User: A glutamate stands out among the nonpolar side chains of a helix in this target, a carboxymuconolactone decarboxylase from Actinomycetes. How does the 92-residue minibinder below meet that surface?

Target: MTTLRSRLPDPARYIPEVGTIAGATQQAIHNGAVPDTTIHLVQLRAGQLGGSTYQTVRQTAELRKAGETEERITAVASWRNAPYFTDAERVALELTVAVLTPNPSG

Starting binder: MSALKKELEELRESMAVLLKRVKKPEEDEDDEDEEEEVEDAARQLESNLRRLMRYLREDDNDDEDWQEYLESVFFKLRVGLIMMKVARKRKQ

Modelled complex:
Amino acid sequence: MTTLRSRLPDPARYIPEVGTIAGATQQAIHNGAVPDTTIHLVQLRAGQLGGSTYQTVRQTAELRKAGETEERITAVASWRNAPYFTDAERVALELTVAVLTPNPSG
Amino acid sequence: MSALKKELEELRESMAVLLKRVKKPEEDEDDEDEEEEVEDAARQLESNLRRLMRYLREDDNDDEDWQEYLESVFFKLRVGLIMMKVARKRKQ
């Protein structure tokens, strides 16, 4: 007890099942049923709603890397009033808000 | 430690339910009932992970790496649920 580490053991090794389910989830999302662009739009909006600067920055970079316009990327935060999204993309963004907020008007 | 073992056991059970649905999303089952089961499992998993995080904080070994890791897991699970709903709508 005299030597206390400043950090816990590596969490991926301590509860490896958590990493397994995260990986399986990512693999299942990218199975081709939904376009990658829609997945990244959802992830960007989810990062914004959760207040995650890390995810917001990362998903913005992924959308830029995929060739998305700055207008579309910027408009994700206010997608309801923007003319840049297909009906399918709007459904995905609506579901993102619905899952992540108890108030559907957000 | 028995509290931690209990939390880990409940976590593993929640993950088993969710893994079953994530690995076989194209099964010919009623999507509405299955979706509710996945939502319940995801909610239970998140609750169990938050309890684990609280336990680690109370043990004086709280670690920002653990917090960041578990929050990343939360994010991926929530996105997974969202994308299952999106895929279901597109099948119509």
């Amino acid at each position: 007890m005299t030597t206390l580490r400043s950090r816990l053991p590596d969490p991926a090794r301590y509860i490896p099942e958590v990493g397994t389910i995260a990986g399986a989830t990512q693999q299942a999302i990218h199975n081709g049923a939904v376009p990658d662009t829609t997945i990244h739009l959802v992830q960007l909006r989810a990062g914004q709603l959760g207040g995650s600067t890390y995810q917001t920055v990362r998903q913005t970079a992924e959308l830029r890397k995929a060739g998305e316009t700055e207008e579309r990327i910027t408009a994700v935060a206010s997608w309801r009033n923007a003319p840049y999204f297909t009906d399918a993309e709007r459904v995905a963004l609506e579901l993102t808000v619905a899952v992540l907020t108890p108030n559907p008007s957000g | 430690m028995s509290a931690l073992k209990k939390e880990l056991e409940e976590l593993r059970e929640s993950m088993a339910v969710l893994l079953k649905r994530v690995k076989k999303p194209e099964e010919d089952e009623d999507d509405e009932d299955e979706e509710e089961e996945v939502e319940d499992a995801a909610r239970q998993l998140e609750s169990n992970l938050r309890r684990l995080m609280r336990y680690l904080r109370e043990d004086d070994n709280d670690d920002e790496d653990w917090q960041e890791y578990l929050e990343s897991v939360f994010f991926k699970l929530r996105v997974g649920l969202i994308m299952m709903k999106v895929a279901r709508k597109r099948k119509q």

Model: The structures here are computed, not measured, and so is every outcome drawn from them. That glutamate, target E17, forms a salt bridge with binder R12. The binder's first helix follows the target from Y14 to A24, while its fourth runs from target L8 and P11 to a largely nonpolar patch around V34, V42 and L95. Each trial is compared with the parent, the best design so far.

User: What do D63->M and A87->R do in the first trial?

Model: They bring a predicted gain, and both are carried forward. In a binder loop, M63 trades a hydrogen bond to the backbone of target L8 for nonpolar contact with that residue. On helix 4, A87 only grazes the target, whereas the longer arginine rests against target A33 and hydrogen-bonds to the A28 backbone. Either change could be responsible.

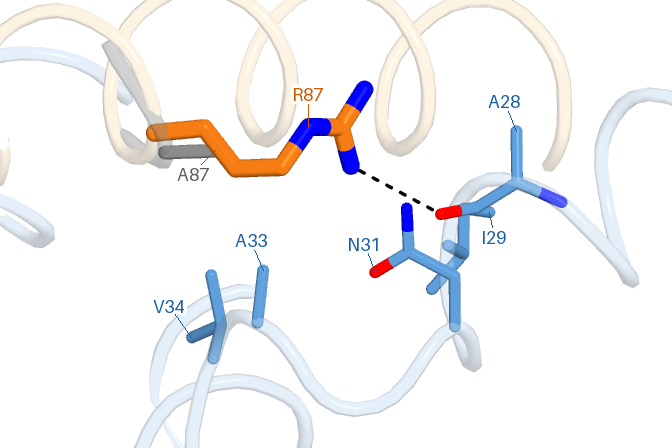
A87->R near target A28, A33 and V34, with the old side chain gray, the new one orange and target residues blue. Here and below, any dashes link polar atoms that lie close in one sampled model; the discussion ignores those that don't recur across predictions.

User: What about Y69->I with R87->A?

Model: The design ranks lower than the parent. Binder Y69, on helix 4, covers target P11, A12 and V18 and hydrogen-bonds to the G19 backbone; isoleucine reaches only D10 and P11. The return to alanine also removes the bond to target A28, so both changes may contribute.

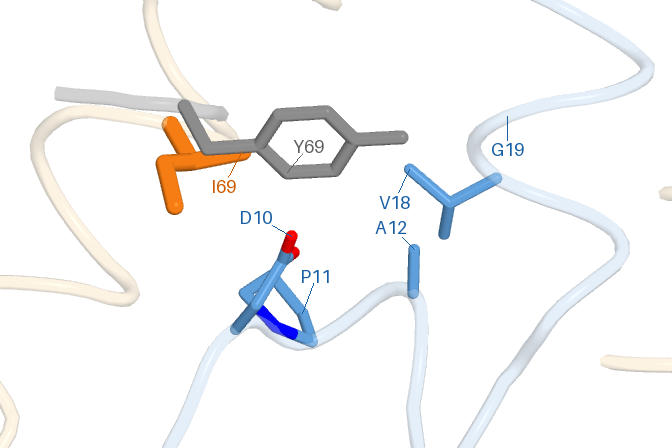
Y69->I beside target D10, P11, A12, V18 and G19.

User: And L49->G, V79->Q and I82->T?

Model: That is a large predicted loss. Glycine gives up target V18, glutamine keeps Q43 but loses I29, and threonine lets go of V99 and L100 while picking up L95. Each change removes or polarizes a hydrophobic side chain, probably a poor match for these nonpolar partners.

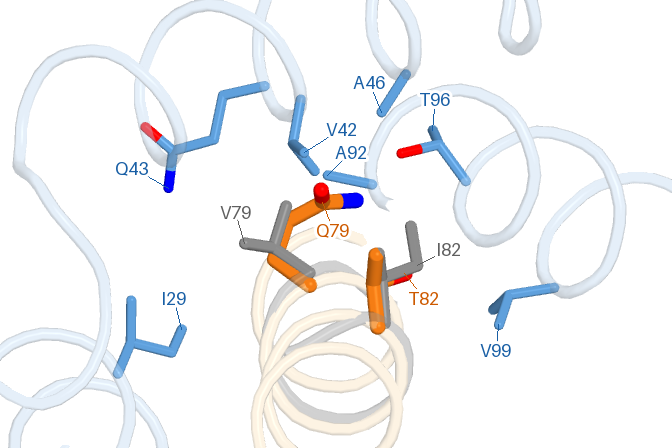
I82->T and V79->Q among target I29, V42, Q43, T96 and V99.

User: How do V73->I and R78->N fare?

Model: The ranking is essentially unchanged, so the parent stays. Isoleucine still meets target V18, and asparagine still meets target L100. Both helix 4 positions seem to allow some variation.

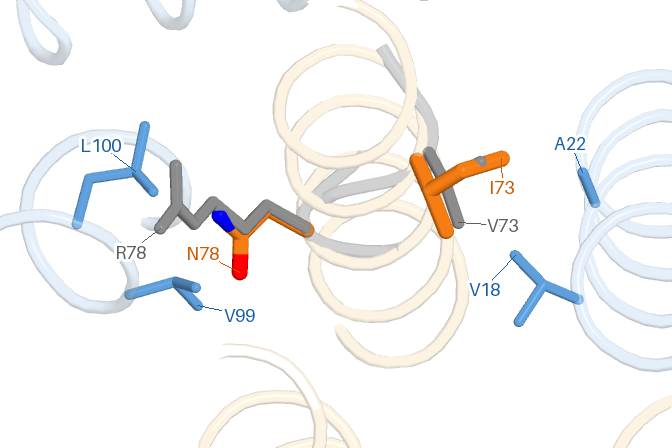
V73->I and R78->N with target V18, A22, V99 and L100.

User: What comes of M15->I, D40->E and D65->G?

Model: This design ranks higher and becomes the parent, with all three changes. Binder I15 touches target E17, V18 and I21, just as methionine does. Position 40 has no steady contact either way, and G65 loses only a faint brush with target R7 and P11. Binder L45 and L52, on helix 3, now reach target I21 and I15 respectively, which suggests closer seating, though no single change can take the credit.

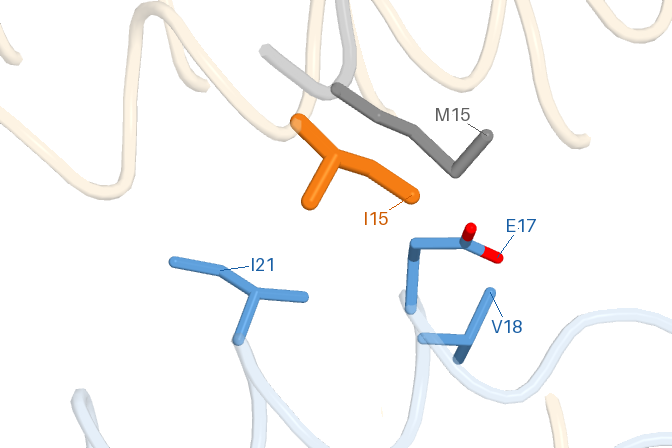
M15->I against target E17, V18 and I21.

User: Suppose the changes are R78->N, M83->V and V86->H.

Model: The result is expected to be a much weaker binder. Asparagine retains target L100, but valine at 83 keeps only I29 and V34, losing I39 and V42. Histidine leaves target V34 for V91, L95 and a hydrogen bond to the A88 backbone. Since R78->N is tolerated in the earlier pairing, suspicion falls on the other two or on the combination.

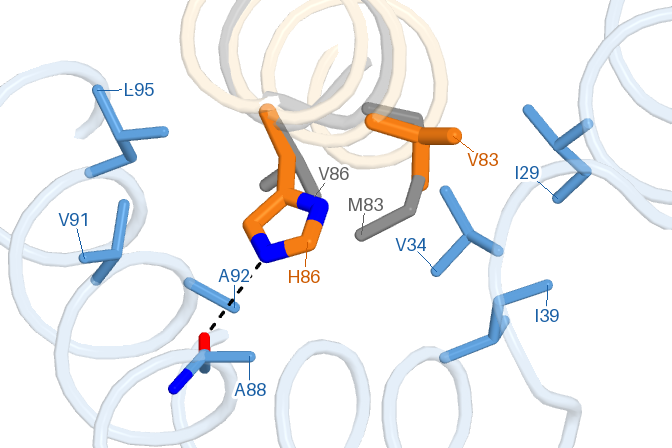
V86->H and M83->V near target I29, V34, I39, A88 and L95.

User: What happens with Y69->W and V86->M?

Model: They are predicted to destabilize the complex. Tryptophan keeps tyrosine's partners, target P11, A12 and V18. Methionine stays on target A92 but shifts from V34 toward V91 and L95. Compact valine may fit that spot better, although the larger ring at 69 could also carry a cost.

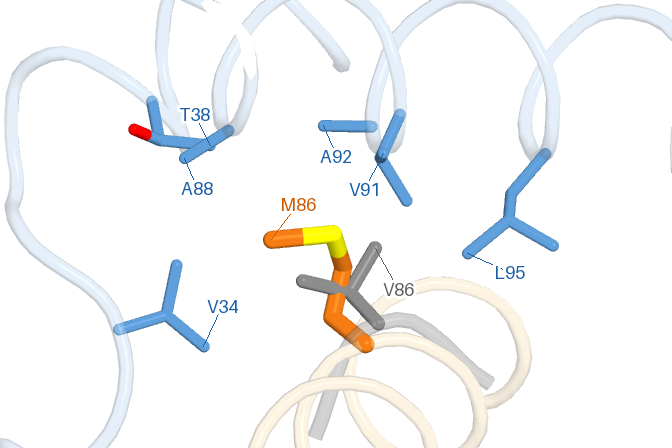
V86->M among target V34, V91, A92 and L95.

User: And L8->V with L77->V in the binder?

Model: The pair ranks lower. Binder V8 keeps target I15 and adds Y14, but V77 scarcely reaches target T25, which leucine contacts. Binder L45 and L52 also lose their contacts. Leucine's extra length may help at one or both sites.

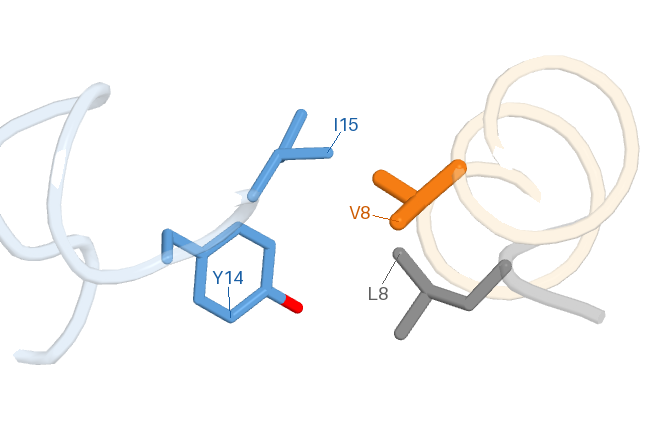
Binder L8->V beside target Y14 and I15.

User: What do R12->G, L56->M and D62->A give?

Model: They give a large predicted loss. Glycine removes the salt bridge to target E17 and may loosen helix 1. Methionine fails to keep leucine's hold on target L8 and Y14, and alanine drops light contact with S6 and L8. The lost charge pair is a plausible cause, but it is not isolated.

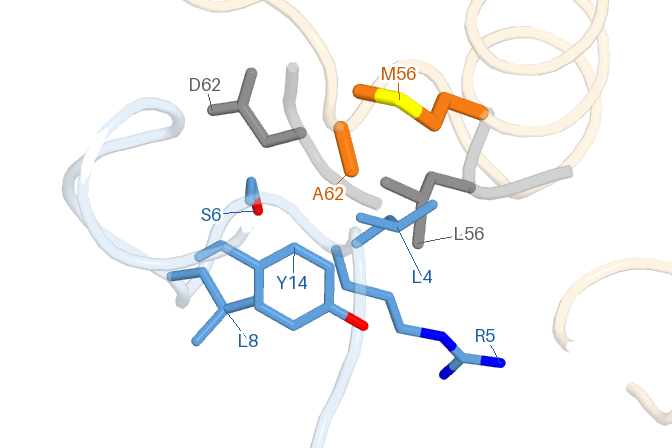
D62->A and L56->M near target S6, L8 and Y14.

User: How about I82->V with V86->H?

Model: A weaker binder is expected. Valine at 82 exchanges target L100 for L95, keeping V42, T96 and V99. Histidine again bonds to the backbone of target A88 and abandons V34, a trade that does not appear to pay.

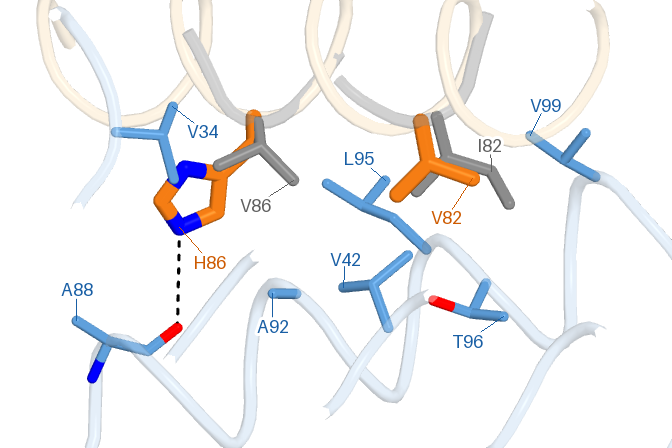
I82->V and V86->H with target V34, V42, A88, L95 and V99.

User: Where do L45->E, Y69->N and R90->T land?

Model: They rank far lower than the parent. Glutamate loses target I21, asparagine holds P11 but not A12 or V18, and threonine gives up only glancing contacts around P35. Replacing leucine and an aromatic ring with polar groups probably leaves hydrophobic target surface uncovered.

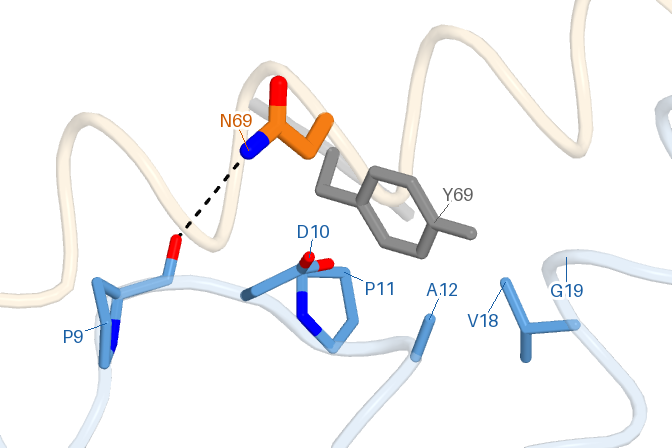
Y69->N beside target P11, A12 and V18.

User: What about binder I15->W, V22->T and E29->L?

Model: This trial is a predicted loss. Tryptophan keeps target E17, V18 and I21, threonine keeps A24 and adds I21, and leucine loses a marginal contact with N31. Nearby, binder L8 and L11 come away from target I15, so the bulky ring may be nudging helix 1 out of place.

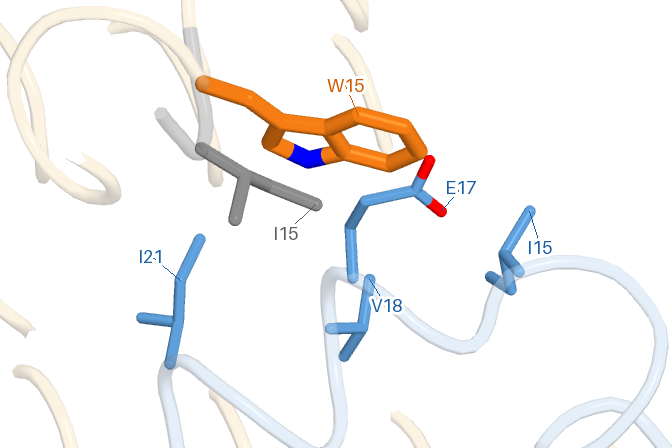
Binder I15->W against target I15, E17, V18 and I21.

User: And L18->M, D60->P and L77->I?

Model: Together they are predicted to destabilize the complex severely. Methionine preserves contact with target I21. Proline removes the binder loop's salt bridge to target R5, and neighboring binder N61 loses target L8, perhaps because proline restricts the backbone. Isoleucine at 77, like valine, hardly reaches target T25.

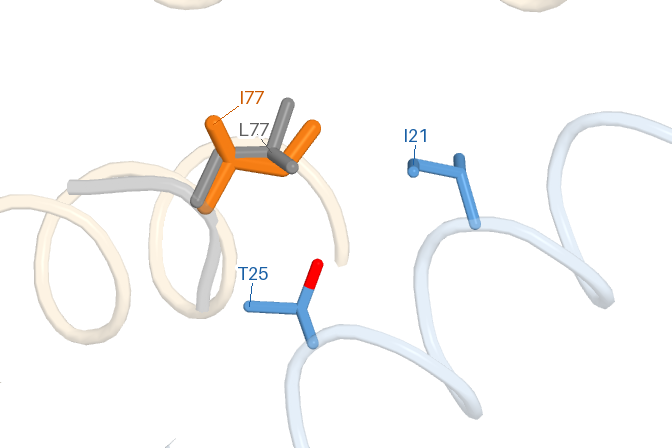
L77->I near target I21 and T25.

User: How does A16->R with V86->H compare?

Model: It ranks lower. Binder position 16 has no steady target contact before or after, which points toward histidine. Here H86 keeps target V34 and A92 and adds V91, so losing V34 cannot be the whole explanation for this position. Excess bulk fits the histidine and methionine trials better.

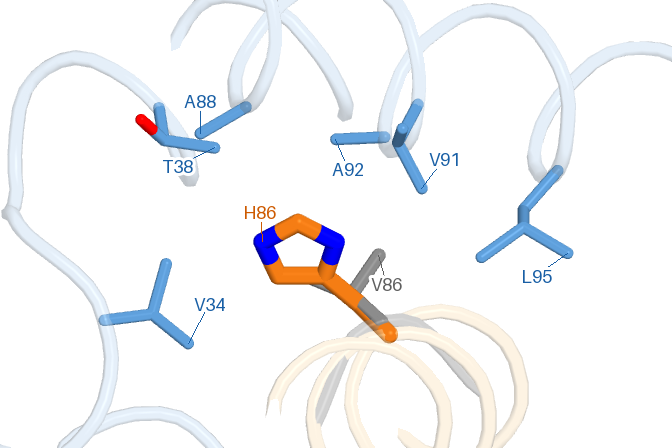
V86->H among target V34, V91 and A92.

User: What if I82->V and M83->V come together?

Model: The prediction is about level, and the parent is retained. Binder V82 swaps target L100 for L95, while V83 keeps target I29 and V34 without I39 and V42. Smaller hydrophobic residues seem acceptable here, which strengthens the case against H86 in the trials where it accompanies them.

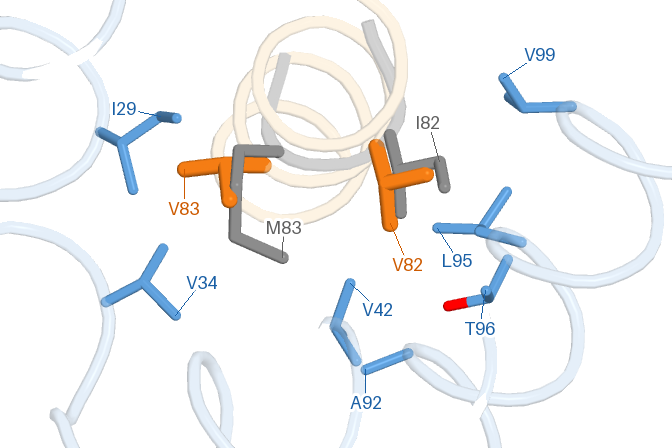
I82->V and M83->V with target I29, V34, V42, L95 and V99.

User: What follows from E29->M, L49->I and Y69->A?

Model: A much weaker binder is expected. The first two changes lose only slight contact with target N31 and V18. Alanine at 69 retains target P11 but cannot span A12 and V18. Isoleucine and asparagine share that shortfall, making the missing ring the likeliest cause.

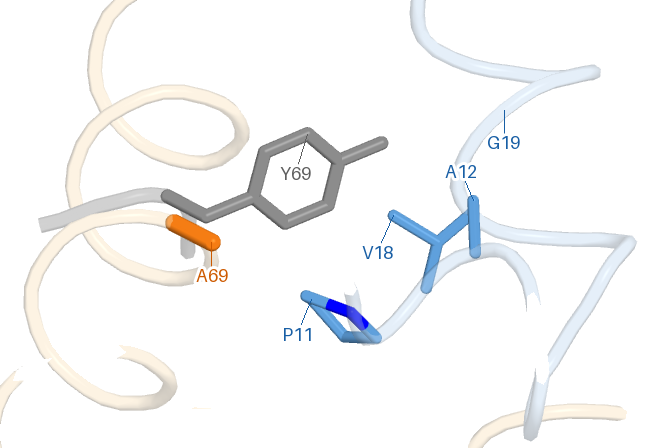
Y69->A beside target P11, A12, V18 and G19.

User: And binder I15->N, L19->I and K76->S?

Model: The predicted loss is large. Asparagine loses target V18 and brings a polar group into a hydrophobic patch, while isoleucine at 19 keeps target T20 and I21. Serine still hydrogen-bonds to target Q26, but lacks the long chain that lysine lays across A22, T25 and Q26. Binder positions 15 and 76 are both plausible contributors.

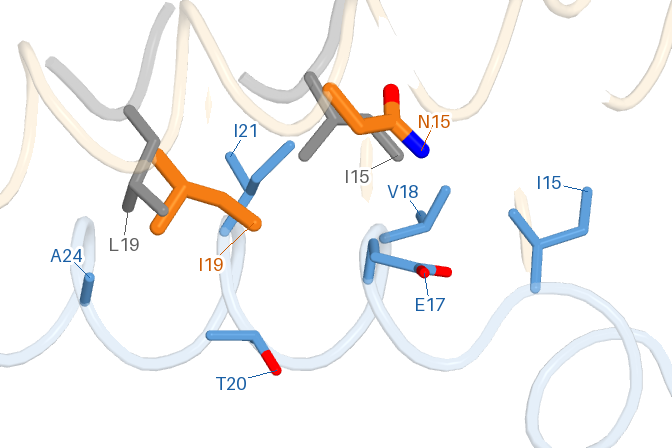
Binder I15->N and L19->I near target E17, V18, T20 and I21.

User: How do L18->V and K76->G turn out?

Model: That design ranks lower. Valine still touches target I21, but glycine loses the hydrogen bond to Q26 and only skims T25. Binder L45 and L77 also lose their contacts. Lysine's reach may matter, as may glycine's tendency to weaken a helix.

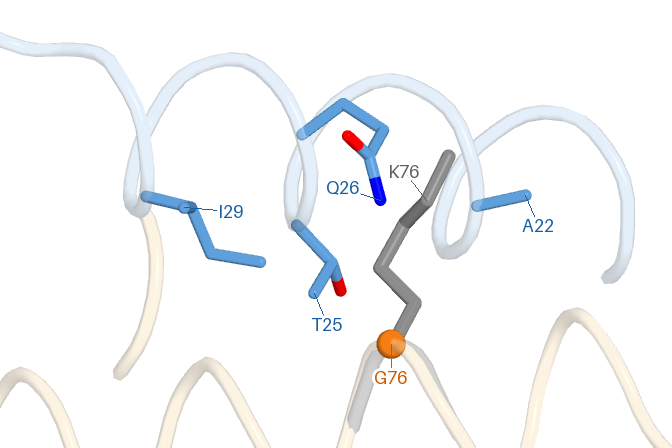
K76->G facing target A22, T25, Q26 and I29.

User: What about D60->A, M83->V and K89->A?

Model: These are predicted to destabilize the complex. Alanine at 60 cannot pair with target R5, valine again loses I39 and V42, and alanine at 89 nearly loses V91 and L95. With M83->V tolerated alongside I82->V, the alanines are the more likely cause.

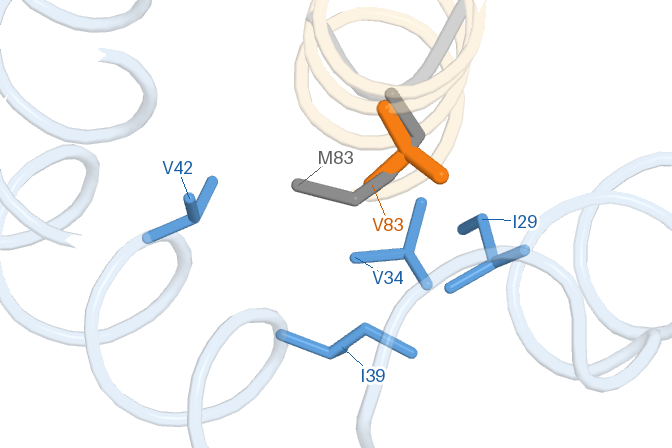
M83->V among target I29, V34, I39 and V42.

User: Which design is best overall?

Model: The best is the parent from the fifth trial, carrying M15->I, D40->E, D63->M, D65->G and A87->R. It ranks far higher than the start, and its interface is predicted with confidence.

Final binder: MSALKKELEELRESIAVLLKRVKKPEEDEDDEDEEEEVEEAARQLESNLRRLMRYLREDDNDMEGWQEYLESVFFKLRVGLIMMKVRRKRKQ

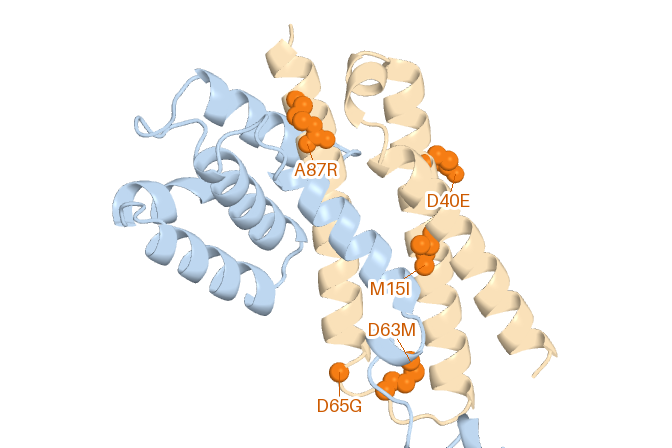
The whole final complex, with the target pale blue, the binder pale orange and side chains that differ from the start as orange spheres.

User: What does this target want from a binder?

Model: The predictions favor broad hydrophobic coverage with a few polar anchors, though the grouped changes make each position's role an inference. Along target P11 to I21, they favor a medium-sized nonpolar residue such as isoleucine at binder position 15, tyrosine at 69, and supporting leucines at 8 and 45. Binder L56 and M63 cover target L8, while binder K76 and L77 have the length to reach target T25. Further along helix 4, hydrophobic residues suit 79, 82 and 83, with valine tolerated at the latter two, and 86 is best left as compact valine.

The favored anchors are binder R12 with target E17, binder D60 with target R5, binder K76 with target Q26, and binder R87 with the backbone of target A28. The predictions argue against losing the ring at 69, adding bulk at 15 or 86, putting polar residues at the hydrophobic contacts, and replacing the anchors with glycine, alanine or proline.